Edits to a nanobody against a bacterial four helix bundle protein

The target was a four helix bundle protein from bacteria, with the sequence: MDEQQFQQRTKALALRVIRMADALPPRLAARVIGRQIVRSATSVAANYRAACRARARPRAMAHKLDIVLEEADETLFWLDMIVDAGLLPKERLTDLRREANEIVAMTVSSLHTLRTRLKG

The starting nanobody, numbered sequentially along its chain, was: QVQLQESGGGLVQPGGSLRLSCAASGDIRNIDIVGWYRQSPGKQRELVATITSFGYTYHVYSVKGRFTISRENAKNAWYLQMNSLKPEDTGVYYCHAEDFKFGPSWGQGTQVTVSS

Predicted structure:
Amino acid sequence: MDEQQFQQRTKALALRVIRMADALPPRLAARVIGRQIVRSATSVAANYRAACRARARPRAMAHKLDIVLEEADETLFWLDMIVDAGLLPKERLTDLRREANEIVAMTVSSLHTLRTRLKG
Amino acid sequence: QVQLQESGGGLVQPGGSLRLSCAASGDIRNIDIVGWYRQSPGKQRELVATITSFGYTYHVYSVKGRFTISRENAKNAWYLQMNSLKPEDTGVYYCHAEDFKFGPSWGQGTQVTVSS
């Protein structure tokens, strides 16, 4: 996966989460959780872009990728919370959750590769 | 609720081209992903391509470089441009929409036949 493709995927995830948040029911819990997931999903995209801009500084890049991982995992948590709280049915979030989980997995892989190089 | 109708199928020679259209009626504001699926005789329905509401696309390996999914921005319509068609592309092509508010919708399908 090249960096340009992954940047596109993280931005697409954020926009899909924004669209999903607009479909949440008009309840206090949905408004609070919707704000949280929009913040975390947009942070994934923003911090991955920052990681790419830091590629010449591997320790700085690793730091930004750690943030990407944390925010992507938090996005998964909020998707699970939306389902568990009955705000949207699981079936409407299956593809979005799969994409968020793939972004987590690819970020883990990128960190492992980068940290192996830093030790070598 | 979202209702979908496909058009543009037909009979074409190998190497030829077709453009499928999917027209949506109803409220499309919460659509997440639109996709094209196909079903060959004796096989299960399979994904061909998807496009998000913000224009990000995916194509399965077997059609990458030959098929292009697109959306007309000002309209409730999505397209599948199919070039360099092969006999194995024969099947019924379905438009599918995932919607965060209303759930999934399927069109009735349009027949594509690639035969010499």
């Amino acid at each position: 996966m090249d960096e340009q493709q992954f940047q596109q995927r993280t931005k697409a995830l954020a926009l899909r989460v924004i669209r999903m948040a607009d479909a949440l029911p008009p309840r206090l819990a949905a408004r609070v959780i919707g704000r949280q997931i929009v913040r975390s999903a947009t942070s994934v995209a923003a911090n991955y872009r920052a990681a790419c801009r830091a590629r010449a500084r591997p320790r700085a890049m690793a730091h930004k990728l750690d943030i990407v991982l944390e925010e992507a995992d938090e996005t998964l948590f909020w998707l699970d919370m939306i389902v568990d709280a009955g705000l949207l049915p699981k079936e409407r979030l299956t593809d979005l959750r799969r994409e968020a989980n793939e972004i987590v997995a690819m970020t883990v892989s990128s960190l492992h590769t980068l940290r192996t190089r830093l030790k070598g | 609720q979202v209702q979908l109708q496909e058009s543009g199928g037909g009979l074409v020679q190998p190497g030829g081209s077709l453009r499928l259209s999917c027209a949506a009626s109803g409220d499309i504001r919460n659509i997440d992903i639109v996709g094209w699926y196909r079903q060959s005789p004796g096989k299960q329905r399979e994904l061909v391509a998807t496009i998000t509401s913000f224009g990000y696309t995916y194509h399965v390996y077997s059609v990458k470089g030959r098929f292009t999914i697109s959306r007309e921005n000002a309209k409730n319509a999505w397209y599948l441009q199919m070039n360099s068609l092969k006999p194995e592309d024969t099947g019924v092509y379905y438009c599918h929409a995932e919607d965060f508010k209303f759930g999934p919708s399927w069109g009735q399908g349009t027949q594509v036949t690639v035969s010499s």

The structures and binding effects reported here, however plausible, were computed and not measured.

The first step made the edit F54L in the nanobody's CDR2, and predicted affinity fell. F54 had rested against target L15 and R19, whereas leucine reached only L15. New contacts from binder I33 and E98 around target T94 and D95 did not compensate, and the starting sequence remained the working design.

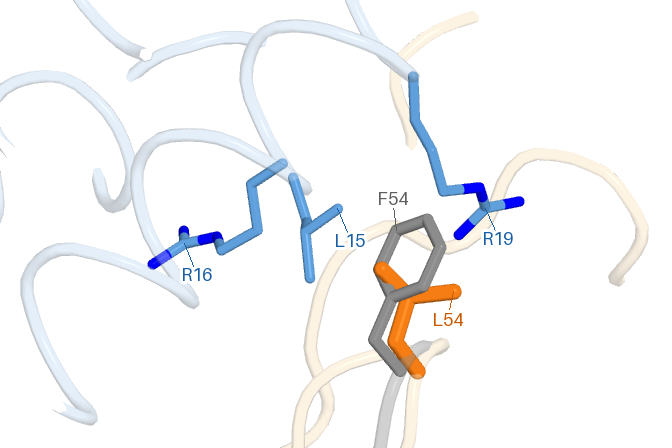
F54L beside target L15, R16 and R19, with the old side chain in gray, the new one in orange and target residues in blue. In every panel, a dashed line is a polar contact in that particular model; a bond that most other predictions lack is treated as absent in the text.

Step two, G103E in CDR3, was expected to reduce affinity greatly. The glycine had only grazed target R92, and the variant could not be placed reliably on the target. Although glutamate might seem a good partner for arginine, the loop may have needed the small size or backbone freedom of glycine. The edit was dropped.

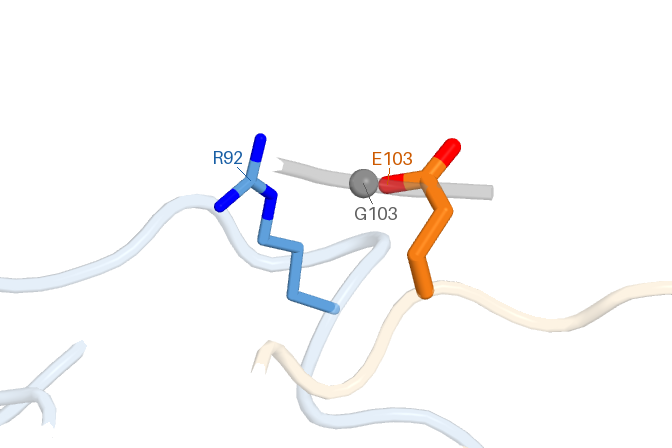
G103E with target R92.

In step three, D32H in CDR1 sharply lowered predicted affinity and was discarded. D32 had formed a salt bridge with target R16, and no dependable binding arrangement emerged with histidine. Being bulkier and mostly neutral, histidine probably could not replace a carboxylate facing arginine.

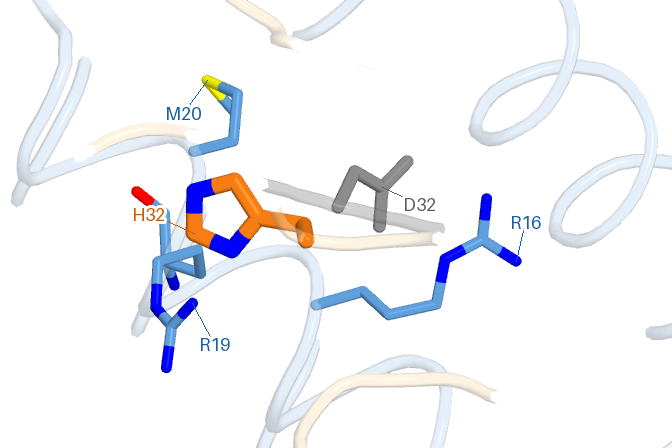
D32H laid onto the earlier design's pose, with target R16, R19 and M20.

Step four combined I33E in CDR1 with F100D in CDR3, and predicted affinity fell steeply. I33 had lain at the margin of target R16 and D95, while F100 had nestled among target R19, M20, L93 and L96 and made a backbone hydrogen bond to R92. The variant's position on the target was uncertain. Putting a charge into that largely hydrophobic patch was a likely cause, although the two edits were not separated. Neither was kept.

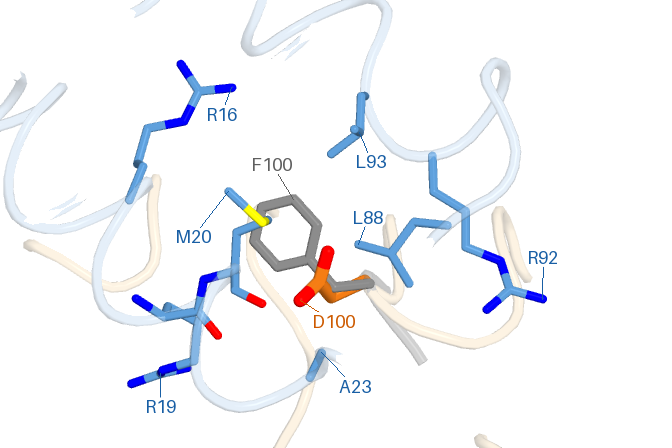
F100D laid onto the earlier design's pose, with target residues including R19, M20, R92 and L93.

Step five, F54A, was expected to enhance affinity. Alanine gave up the ring's packing against target L15 and R19 and retained only a glancing contact with L15. Meanwhile, binder S53 settled against target R19 and binder E98 against target D95. A very small side chain may have let the loop sit differently in a way that leucine did not, but the contacts did not fully explain their opposite outcomes. A54 entered the working design.

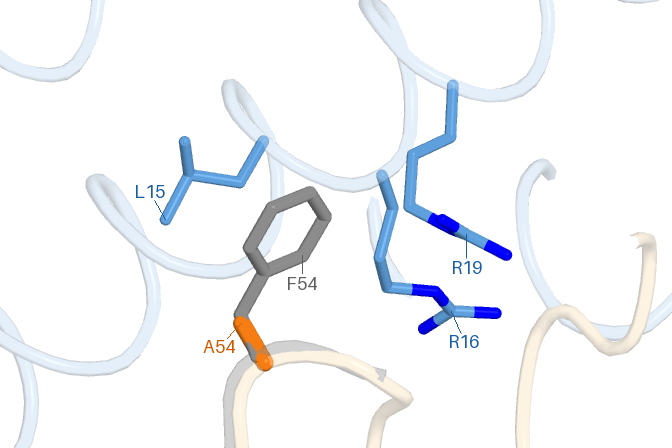
F54A with target L15, R16 and R19.

With S53M in CDR2 and E98N in CDR3, step six raised predicted affinity. E98 had sat close to the similarly charged target D95, whereas the neutral N98 lay against target R92 and hydrogen-bonded to its backbone. M53 lost the serine's contact with target R19 and found no lasting partner. Elsewhere, binder Y56 shifted from target Q8 and K11 toward R9, binder Y58 reached target R98, and binder T52 left target R16. Trading charge repulsion for a hydrogen bond was a plausible source of the gain, though this step could not assign credit. Both edits were carried forward.

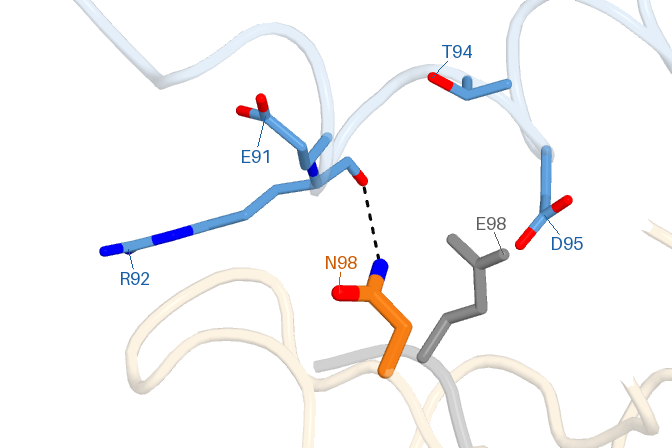
E98N with target E91, R92, T94 and D95.

Step seven introduced N98W and F100W, which brought a large fall in predicted affinity. N98 had bonded to the backbone of target R92, and F100 had fitted against target M20, L93 and L96. No trustworthy model of the variant complex resulted. Two indole rings so close together in CDR3 may have overcrowded the site, and both edits were set aside.

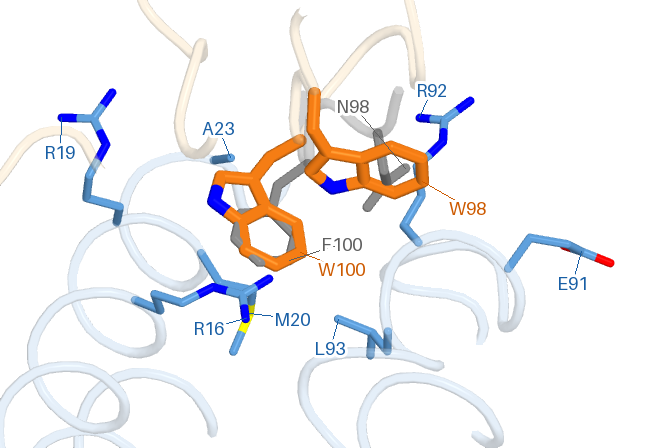
N98W and F100W with target residues including M20, R92 and L93.

In step eight, I31N and D32E in CDR1 were together expected to reduce affinity severely. I31 had only brushed target R19, while D32 had held the salt bridge to target R16. The variant had no well-defined placement even though the negative charge was preserved. The longer acid, the loss of a hydrophobic residue that could support the loop, or both might have been responsible. The working design was unchanged.

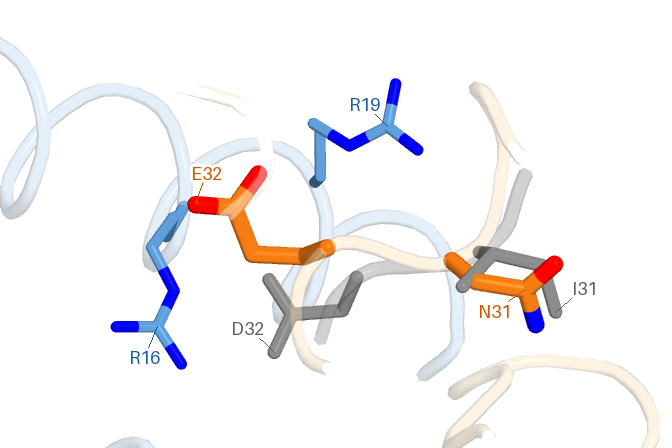
I31N and D32E laid onto the earlier design's pose, with target R16 and R19.

Step nine paired N30W in CDR1 with M53E in CDR2, and predicted affinity rose. N30 had made a backbone hydrogen bond to target R19, whereas W30 lay across target D22 and A23. E53 reached target R19, which methionine had not engaged. Binder T52 also returned to target R16, binder Y56 moved from target R9 back to Q8, and binder Y58 left target R98. A broad ring covering more of the helix and an acid beside arginine could each have helped, and both joined the working design.

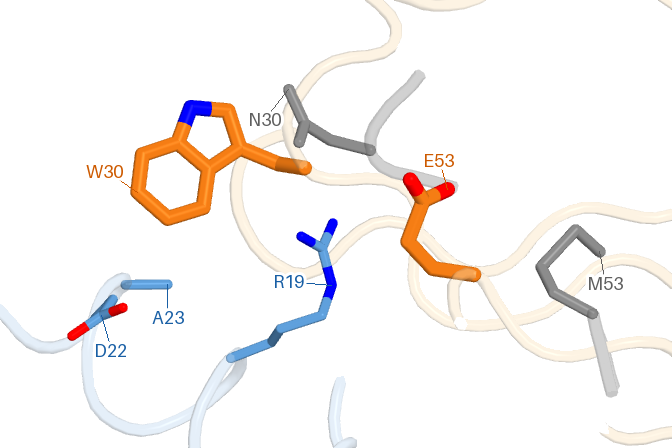
N30W and M53E with target R19, D22 and A23.

Step ten made D32E alone, and predicted affinity dropped by a wide margin. Glutamate kept the salt bridge to target R16 but brought its charge near target D95, and binder N98 lost its packing against target R92. Charge alone therefore seemed insufficient at this position: the shorter aspartate apparently reached the arginine while staying clear of the neighboring acid. D32 was retained.

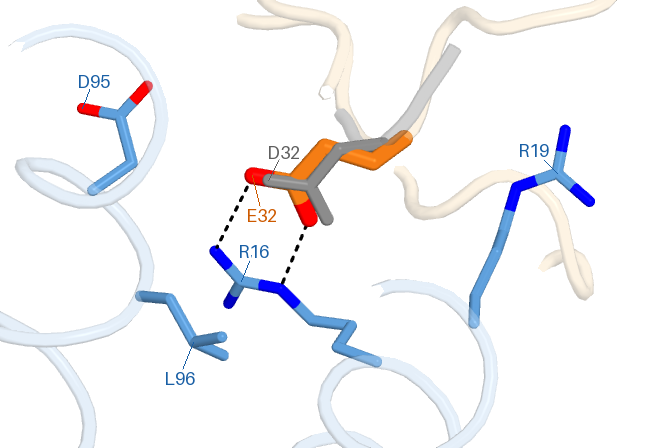
D32E with target R16, R19, D95 and L96.

The reversion N98E in step eleven was expected to reduce affinity and was not adopted. Asparagine had packed against target R92 and bonded to its backbone, but glutamate held no consistent contact, and binder P104 lost touch with target E91. Unlike a carboxylate, an amide can donate a hydrogen bond and adds no negative charge near target D95. This single edit supported the inference that N98 had contributed in step six.

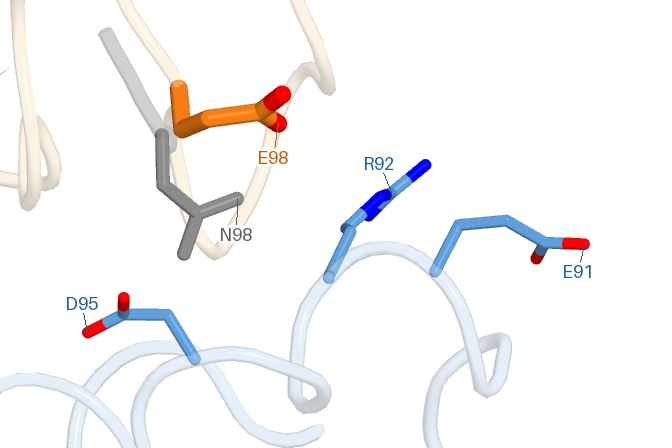
N98E with target E91, R92 and D95.

Step twelve, Y56F in CDR2 with P104L in CDR3, lowered predicted affinity. Y56 had lain along target Q8, K11, A12 and L15, whereas phenylalanine met Q8, R9 and A12. L104 touched target E91 as proline had. Binder R29 lost its backbone hydrogen bond to target R19, and binder T52 its contact with target R16. Removing either the tyrosine hydroxyl or the rigid proline may have shifted the nanobody, and neither edit was kept.

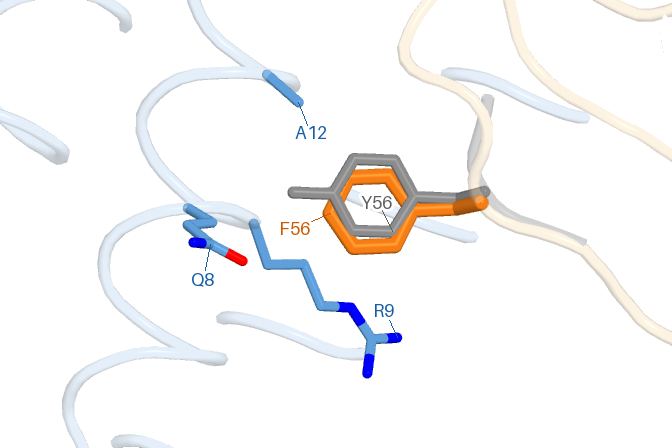
Y56F with target Q8, R9 and A12, the old binder laid onto the new pose.

In step thirteen, F100L and F102V left predicted affinity essentially unchanged. L100 preserved the contacts with target R19 and M20 and the backbone hydrogen bond to R92, but exchanged L93 and L96 for A23, which binder K101 also reached. Binder position 102 stayed at the fringe of target R92. The patch thus appeared to tolerate a smaller hydrophobic side chain, at least in this pairing. With no clear gain, the working design kept both phenylalanines.

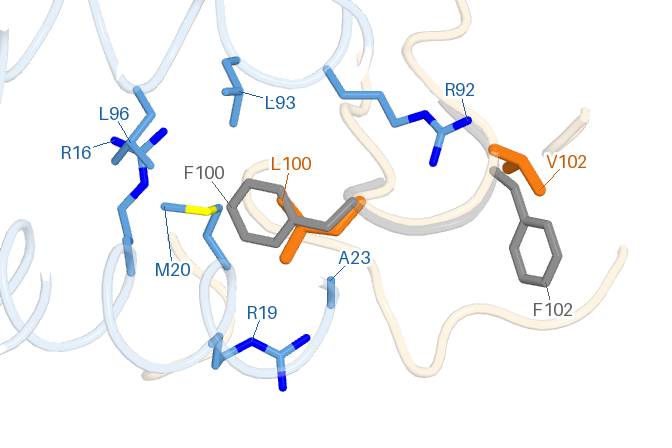
F100L and F102V with target residues including R19, M20, A23, R92, L93 and L96.

Step fourteen, F102D, was expected to enhance affinity and was carried forward. Both side chains made only marginal contact with target R92, so the contacts did not explain the gain. Longer-range attraction to the arginine, or the replacement of a possibly exposed ring with a polar group, might have contributed.

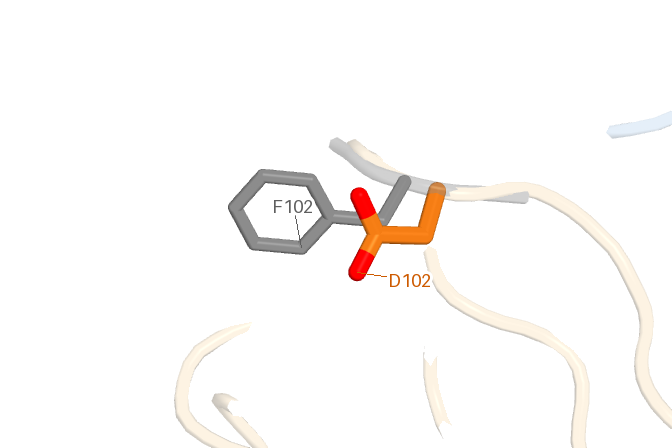
F102D, with no target residue close enough to be drawn.

Step fifteen applied D32H to the updated working design, and predicted affinity fell sharply. As in step three, replacing the aspartate that paired with target R16 left the nanobody without a reliable docked position. The edits accepted since then had apparently not made that salt bridge dispensable, and D32 stayed.

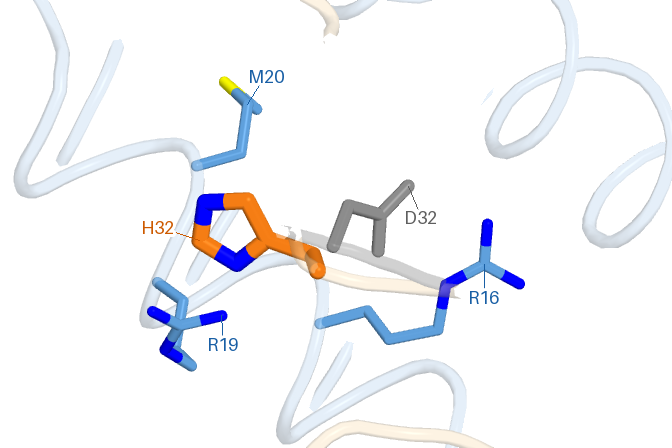
D32H superimposed on the earlier design's pose, with target R16, R19 and M20.

Step sixteen combined E53D with P104N, which reduced predicted affinity. D53 preserved both the packing and the salt bridge that E53 by then made with target R19. N104 replaced the proline's packing against target E91 with a hydrogen bond to that residue's backbone, and binder I33 lost contact with target R16. The shorter acid or a more flexible CDR3 could have been the cause, and both edits were rejected.

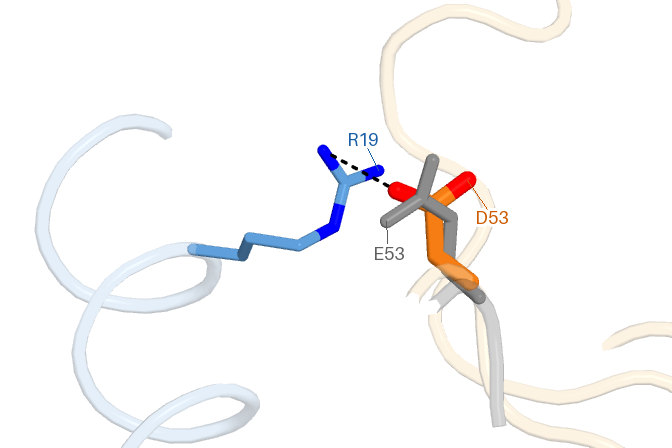
E53D with target R19.

The best design overall was the one reached in step fourteen. It differed from the start by N30W, S53E, F54A, E98N and F102D, had far higher predicted affinity, and formed a confidently modelled interface. Its sequence was: QVQLQESGGGLVQPGGSLRLSCAASGDIRWIDIVGWYRQSPGKQRELVATITEAGYTYHVYSVKGRFTISRENAKNAWYLQMNSLKPEDTGVYYCHANDFKDGPSWGQGTQVTVSS

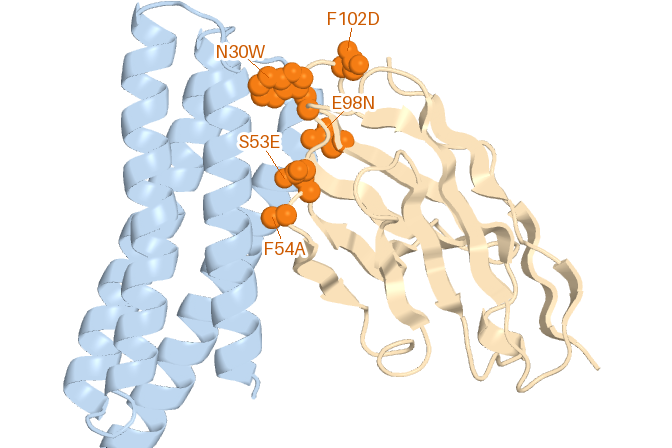
The final complex, with the target in pale blue, the binder in pale orange and the side chains that differ from the start as orange spheres.

Taken together, the predictions favored a binder that engaged target R16, R19 and R92 and covered the hydrophobic patch at M20, L93 and L96. The clearest preference was for aspartate at binder position 32, opposite target R16. Position 100 called for a moderately sized hydrophobic side chain, phenylalanine or perhaps leucine, and position 98 for a neutral amide able to bond to the backbone of target R92. Target R19 was held by backbone hydrogen bonds from binder R29 and I31 and by E53, which was favored jointly with W30 over target D22 and A23. Binder Y56 covered the helix from target Q8 to L15, while alanine at 54 and aspartate at 102 were preferred despite making little contact.

The predictions disfavored histidine or glutamate at binder position 32, glutamate at 98 or 103, and leucine at 54. With less certainty, because the edits came in pairs, they also argued against acids at 33 and 100, tryptophans at 98 and 100, and replacing Y56 or P104. Negative charge appeared to suit this arginine-rich surface only where it fitted, stayed clear of target D95 and left the hydrophobic patch covered.